# Editing a minibinder against a bacterial cysteine methyltransferase

The target is a bacterial cysteine methyltransferase: MIARELILETVMRIPEGRVATYGQVARAAGLPGRARLVGKSLRGLGAESIVPWQRVLGAGGRISIPDAQTARLQRDLLQDEGVRFSGKRVLLAGQLWDEGLDD

The starting binder is: MKVLDKVIDKLDDKSIKKLFKEFRKELKEIVKKNKNNKKAVLKEVRELVAKYLTEYKELRKYFKYFLEIFEEVKEEMK

Predicted complex (target, then binder):
């Protein structure tokens, strides 16, 4: 499988109500250090995508998407899943996916 | 389910073929149960794919087929 397919397949396995960072997804996909490639691979997927791209966040629980409409969509989708926020950030404690964690 | 039937017919590995046949059975139930609710169908099919990819590591290399099947479901639910 090529790198993008490994990333998308990995993101597919993040459960509803859980989140992961870009770096965490890269590690779980077997591509440690490729966090930017994760972001690139998820670009443009939209609300009807099979891939739950909304579950992937920047460091510290940040919604890192520069497009305001897409960033709002991400927040809305996560809130619909019951994911909790503190201000603009997702609360990572208690909500992180358990694969691909830092060594 | 033209894409899914073709995938099953192409597969030579009996264990993989059996898993896709089980997937097809469950997919048909989801569509039948929610035939007038596209959003519910897409959500349930998404979760079904996630379940199979998580439980059966050997299916992960067939990820592209799951993408194609999902796109077909979206088209059929217009």
């Amino acid at each position: 499988m090529i790198a993008r397919e490994l990333i998308l397949e990995t993101v597919m396995r993040i459960p509803e109500g859980r989140v992961a960072t870009y770096g965490q997804v890269a590690r779980a996909a077997g591509l440690p250090g490729r966090a930017r490639l994760v972001g690139k691979s998820l670009r443009g997927l939209g609300a009807e995508s099979i891939v739950p791209w909304q579950r992937v966040l920047g460091a510290g629980g940040r919604i890192s998407i520069p497009d305001a409409q897409t960033a709002r969509l991400q927040r809305d989708l996560l809130q619909d899943e019951g994911v909790r926020f503190s201000g603009k950030r997702v609360l990572l404690a208690g909500q992180l996916w358990d694969e691909g964690l830092d060594d | 389910m033209k894409v899914l039937d073709k995938v099953i017919d192409k597969l030579d590995d009996k264990s993989i073929k059996k898993l896709f046949k089980e997937f097809r059975k469950e997919l048909k139930e989801i569509v039948k149960k929610n035939k007038n609710n596209k959003k519910a169908v897409l959500k349930e099919v998404r979760e079904l794919v996630a379940k199979y990819l998580t439980e059966y590591k050997e299916l992960r290399k067939y990820f592209k087929y799951f993408l194609e099947i999902f796109e077909e479901v979206k088209e059929e639910m217009k």

All structures and binding effects described here, however believable, are computed predictions and have not been measured.

1. What happens when the starting binder receives R60Y/K74H? The result is a large predicted loss. Binder R60, in a loop, forms a salt bridge with target E9 and lies against target R13 despite their shared positive charge. Tyrosine still touches E9 but has no charge to pair with it, and the R13 contact goes. On binder helix 4, H74 gains a hydrogen bond to target E48, which lysine only grazed. The starting binder remains the parent sequence.

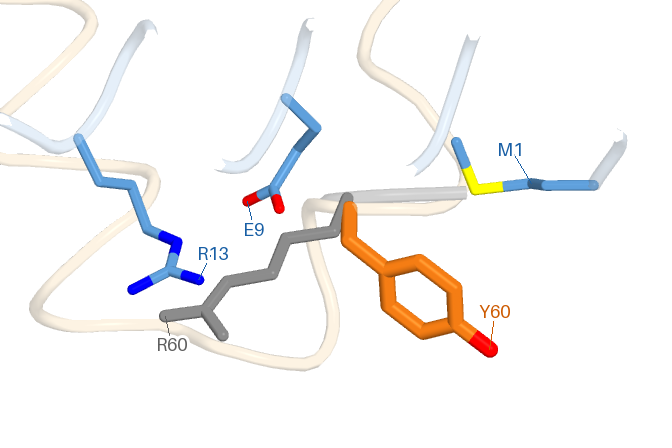
Binder edit R60Y with target M1, E9 and R13, showing the old side chain in gray, the new one in orange and target residues in blue. Dashes in these pictures mark polar contacts in a single prediction; the text counts only contacts that most of the models share.

2. How does K43L/L53F, in binder helix 3, fare? It is far inferior by the score. Leucine at 43 reduces a salt bridge with target E16 to simple packing, while F53 meets target M12 and R13 as leucine did. New contacts appear, including a salt bridge from binder K39 to target D80, but binder V49 leaves target I50. Either the missing charge or the bulkier ring could be responsible.

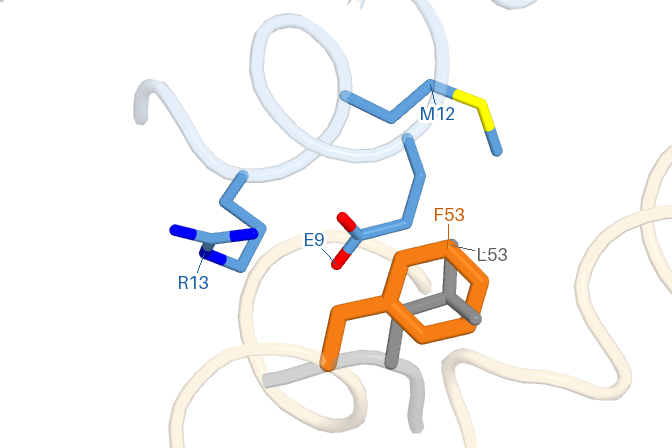
Binder edit L53F beside target E9, M12 and R13.

3. What would you expect from R60H/F70Y? This trial gives a predicted loss. Binder H60 still touches target E9 and R13, but histidine is mostly neutral, and the salt bridge becomes a hydrogen bond. On helix 4, binder Y70 keeps the ring's contacts with target S49 and I50 and adds a hydrogen bond to the E48 backbone. Meanwhile, binder R46 loses its bond to the backbone of target S49 and approaches the like charge of target R55.

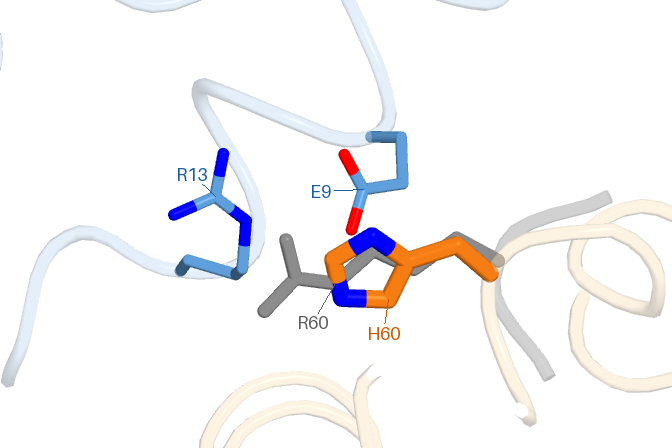
Binder edit R60H with target E9 and R13.

4. Where does K38R/L53I leave the design? It is superior by the score and becomes the parent sequence. Both helix 3 positions keep their partners: binder R38 forms a salt bridge with target E48, and binder I53 rests against target M12 and R13. Each edit preserves chemical character while changing shape. The contacts do not explain the gain, particularly as binder E47 loses its salt bridge with target R55.

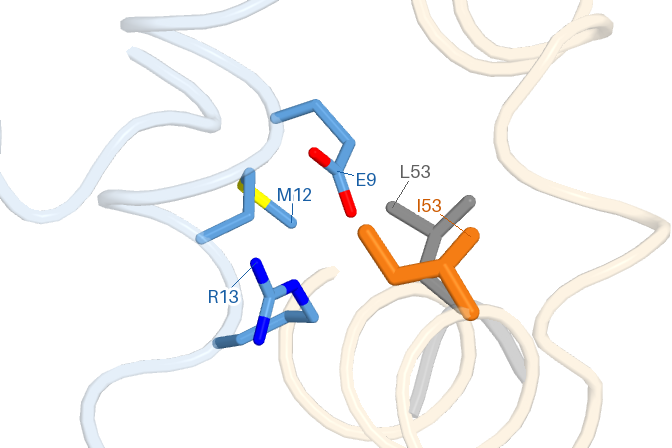
Binder edit L53I near target E9, M12 and R13.

5. What does R60A/L67Y do to this new parent sequence? It brings a predicted loss. Binder A60 touches target E9 but gives up the salt bridge and the contact with target R13. On helix 4, binder Y67 settles against target I50, which leucine hardly reached, while binder I53 trades target M12 for E9. The added packing apparently cannot make up for what is removed.

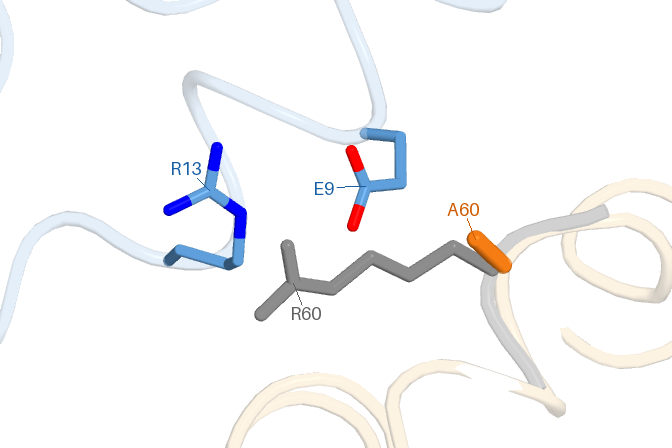
Binder edit R60A beside target E9 and R13.

6. And K43R/I53L/F63L/L67I? The outcome is a predicted gain, and all four edits enter the parent sequence. Binder R43 keeps the salt bridge with target E16 and adds packing, as arginine's broad end group allows. Binder E47 now hydrogen-bonds to the E16 backbone and recovers its salt bridge with target R55. Binder L63, on helix 4, keeps target E9 and M12 while exchanging L8 for E5. Positions 53 and 67 hold their contacts, though binder V49 leaves target M12. The richer network around E16 may explain the gain, but no edit is isolated.

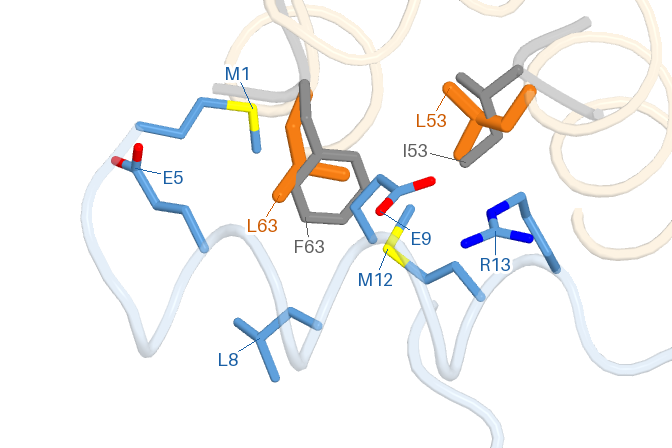
Binder edits F63L/I53L among target M1, E5, L8, E9, M12 and R13.

7. How does R43F/R46K/L63M/K74R compare? By the score, it is far inferior. Binder F43 cannot form the salt bridge with target E16. Binder R46, on helix 3, hydrogen-bonds to the backbones of target A47 and S49, whereas lysine, with fewer donor groups, keeps only the S49 bond. Binder M63 loses target M12. Together these changes seem to outweigh a new salt bridge from binder R74 to target E48.

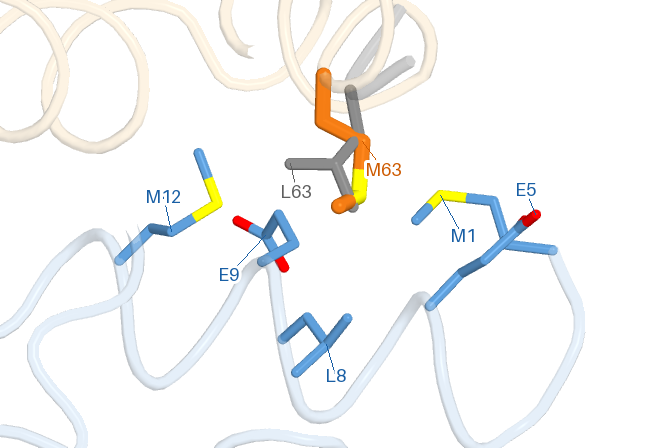
Binder edit L63M with target M1, E5, L8, E9 and M12.

8. What follows from A50G/L63F/I67Q/F70Y? The prediction is essentially unchanged, so the parent sequence stays. Glycine at binder position 50, in helix 3, removes the methyl group that rested on target R13. Binder F63 adds target M1 to its contacts, and binder Q67 only brushes target I50 and V51. Binder Y70 gains a hydrogen bond to the backbone of target E48 as binder K74 loses one, so small effects may be cancelling.

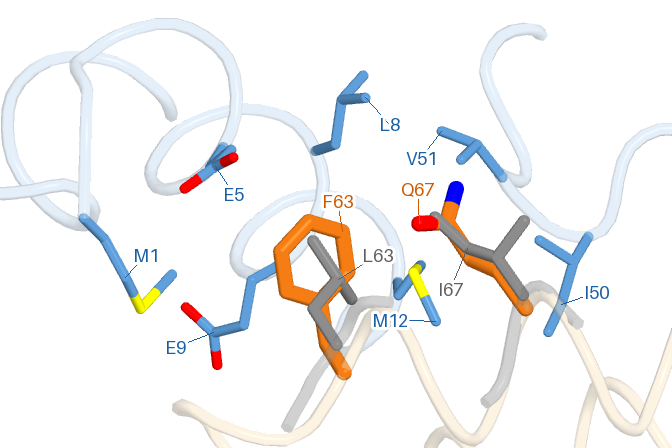
Binder edits L63F/I67Q with target M1, E5, L8, E9, M12, I50 and V51.

9. Which way does L53Y/R60K move the design? It leads to a large predicted loss. Binder Y53 leaves target M12 and R13 for E9, and binder K60, though still positive, finds no lasting partner. Binder A50 also loses target R13, and binder L63 loses target E5. Charge alone may be insufficient at 60, or the nearby tyrosine may disturb the whole patch.

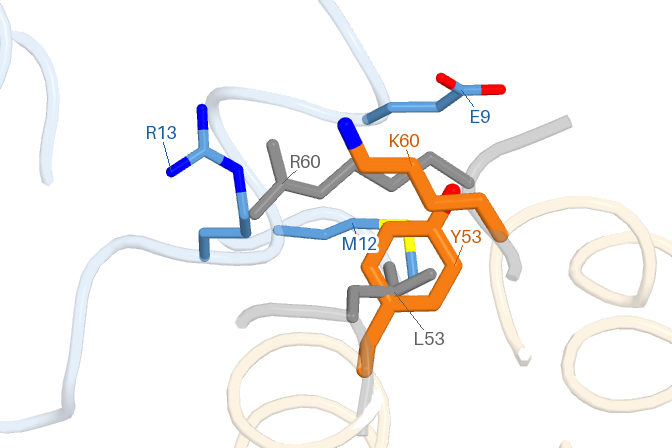
Binder edits L53Y/R60K near target E9, M12 and R13.

10. What about L53M/L63I? It is about level by the score and is not carried forward. Binder M53 retains target M12 and R13 and adds E9. Binder I63 retains target E9 and M12 and touches L8 in place of E5. Both positions seem to accept these similarly sized hydrophobic side chains, which keep M12 covered.

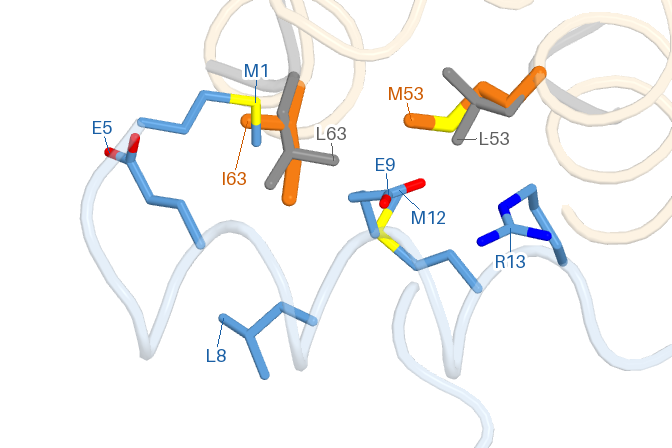
Binder edits L63I/L53M among target M1, E5, L8, E9, M12 and R13.

11. What is the effect of R46G/K74E? A large loss is predicted. With no side chain, binder G46 gives up both hydrogen bonds to the target backbone and the packing against target I50. Binder E74 replaces a backbone hydrogen bond with a negative charge close to the negative target E48, and binder L42 loses E48 too. Missing bonds, repulsion and glycine's tendency to loosen helices could all contribute.

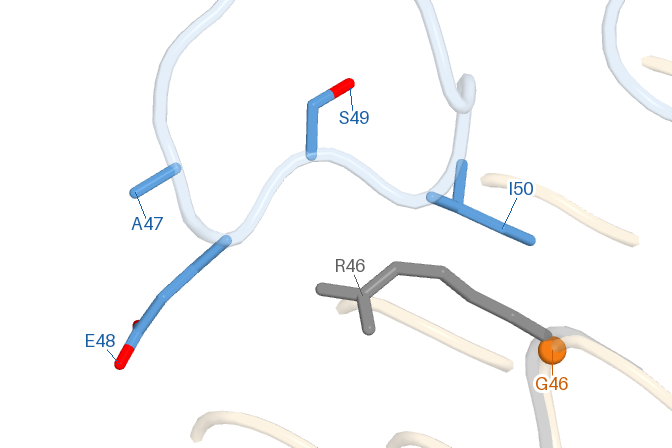
Binder edit R46G beside target A47, E48, S49 and I50.

12. How would you judge K39S/E47V/R60M/F66S? It proves far inferior by the score. Binder positions 39 and 66 had little target contact to lose. Valine at 47, however, drops the links to target E16 and R55, and binder R43 lets go of E16 as well. Binder M60 touches target L6 and E9 without a salt bridge. Two polar patches are disrupted at once, and their shares in the loss cannot be separated.

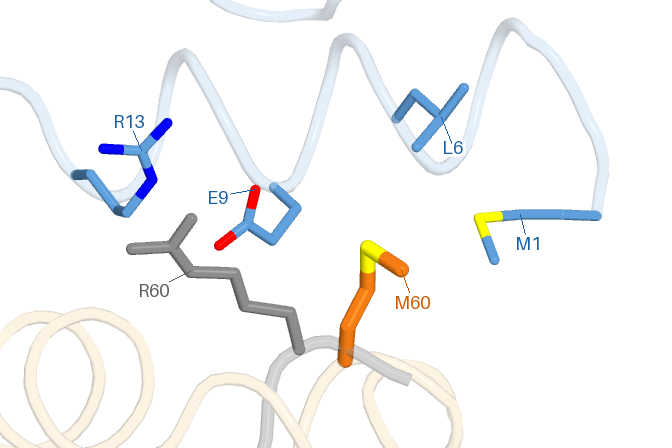
Binder edit R60M with target M1, L6, E9 and R13.

13. What comes of L53V/R60Y? The predicted loss is large. The shorter binder V53 no longer reaches target M12 and only skims E9 and R13. Binder Y60 lies against target L6 and E9, with no charge pairing. Tyrosine at 60 also accompanies the large loss in trial 1, which casts suspicion on it without clearing valine.

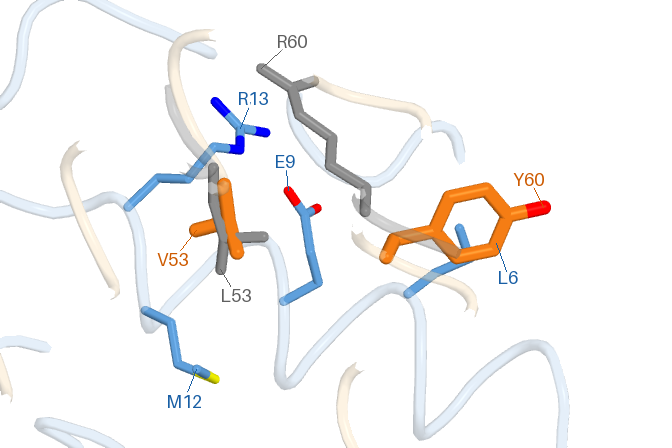
Binder edits R60Y/L53V near target L6, E9, M12 and R13.

14. Where does M1L/E22S/L63F/F70W land? There is no clear predicted change, and the parent sequence is kept. Binder positions 1 and 22 make no lasting target contact before or after. Binder F63 again reaches target M1, while binder W70 keeps target S49 and I50 and adds packing and a backbone hydrogen bond at E48. There appears to be room for larger rings here, though the extra contacts bring no evident benefit.

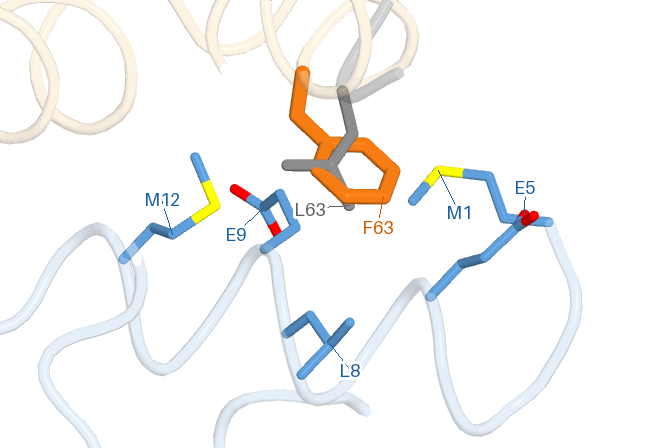
Binder edit L63F with target M1, E5, L8, E9 and M12.

15. How does the design respond to L42N/R46Y/R60H/I67L? It becomes far inferior by the score. In the parent sequence, binder L42 rests on target E48, binder R46 holds the neighbouring target backbone, and binder R60 pairs with target E9, while binder I67 is marginal. The edited binder cannot be placed reliably on the target, so its contacts are unknown. Changing both arginines plausibly removes too much support.

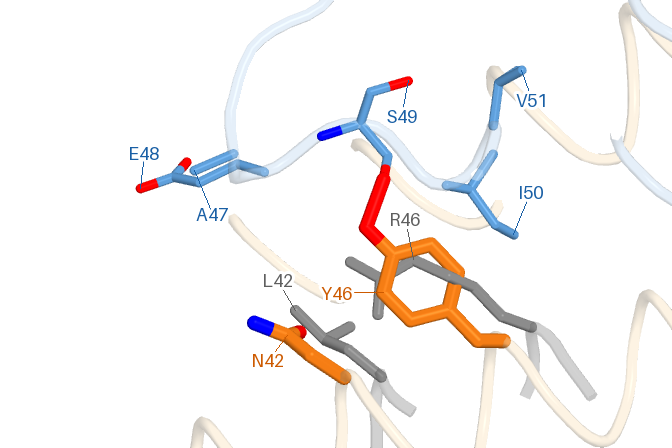
Binder edits R46Y/L42N with target A47, E48, S49, I50 and V51.

16. What might R46K/A50E/L53W/F70Y do? It produces a large predicted loss. Binder K46 again misses the backbone of target A47. Binder E50 might seem a natural partner for target R13, yet it makes no stable contact, and the bulky binder W53 also leaves R13. Binder R43 and E47 lose their bonds to target E16. The hydrogen bond from binder Y70 to the backbone of target E48 apparently cannot compensate.

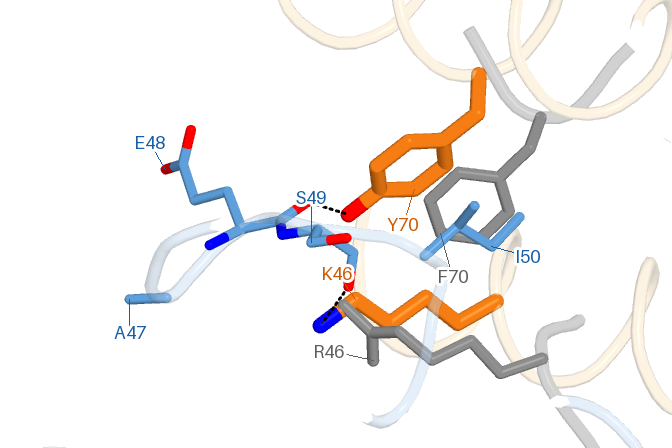
Binder edits R46K/F70Y beside target A47, E48, S49 and I50.

17. What if R60M/L63R moves an arginine from the binder's loop to helix 4? The design is far inferior by the score. Both new side chains touch only target E9, and neither forms a salt bridge. Position 60 loses target R13, and position 63 loses target E5 and M12. This suggests that a charge needs suitable geometry as well as a nearby partner.

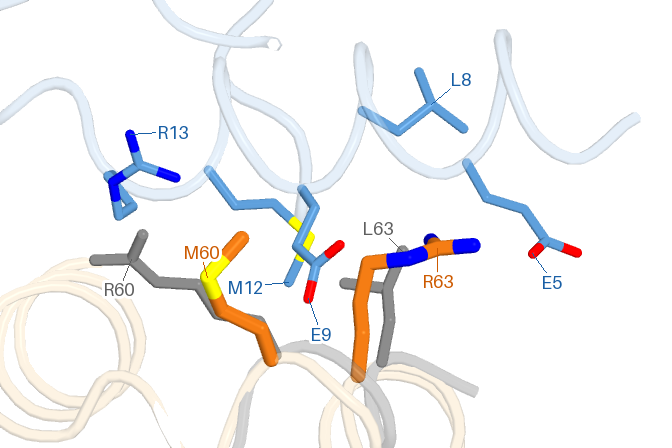
Binder edits L63R/R60M among target E5, L8, E9, M12 and R13.

18. How does R38W/R43P/R60Y/F70L turn out? This trial yields a large predicted loss. It removes the binder arginines that pair with target E48, E16 and E9, along with the ring lying over target S49 and I50. Proline may also distort binder helix 3. The modelled arrangement is too uncertain to show what the new residues touch.

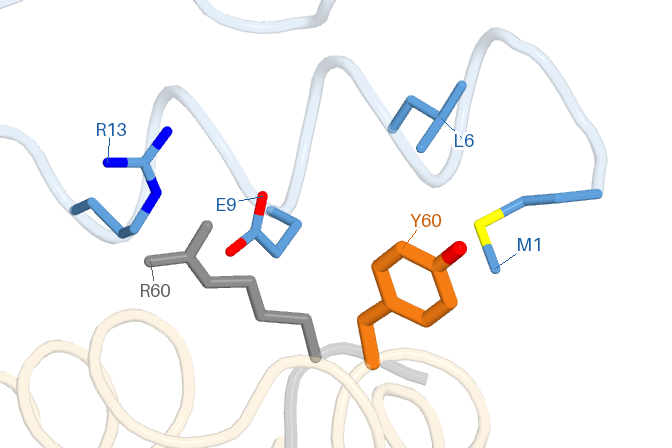
Binder edit R60Y with target M1, L6, E9 and R13.

The best design overall is the parent sequence established in trial 6: MKVLDKVIDKLDDKSIKKLFKEFRKELKEIVKKNKNNRKAVLREVRELVAKYLTEYKELRKYLKYFIEIFEEVKEEMK

It differs from the start by K38R/K43R/F63L/L67I, since position 53 has returned to leucine. It is far superior to the starting binder by the score, and its interface is predicted with confidence.

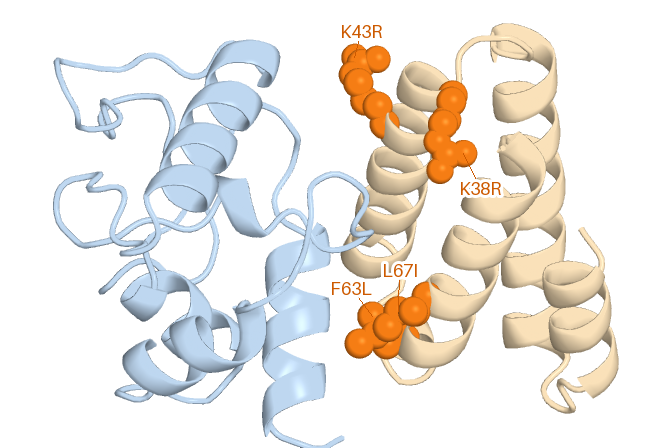
The final complex, with the target in pale blue, the binder in pale orange and side chains that differ from the start as orange spheres.

So what does this target want from a binder? The predictions favor arginines at binder positions 38, 43 and 60, paired with target E48, E16 and E9 respectively, and another at 46 to hydrogen-bond with the backbone of target A47 and S49. Every trial that replaces R46 or R60, or removes the charge at 43, gives a predicted loss, although other edits always come along. Binder E47 complements these arginines by engaging target R55 and the E16 backbone.

For packing, the predictions favor medium-sized hydrophobic side chains around target M12: leucine, isoleucine or methionine at binder position 53, and leucine at 63, where isoleucine and phenylalanine also appear tolerated. Binder A50 fits against target R13, while binder L42, V49 and an aromatic ring at 70 cover the target loop from E48 to I50.

The predictions argue against aromatic rings at binder position 53, arginine at 63 and a negative charge facing target E48, though each is seen only in combination. Above all, they favor keeping the arginine contacts intact, since extra packing or hydrogen bonds elsewhere never make up for losing them in these trials.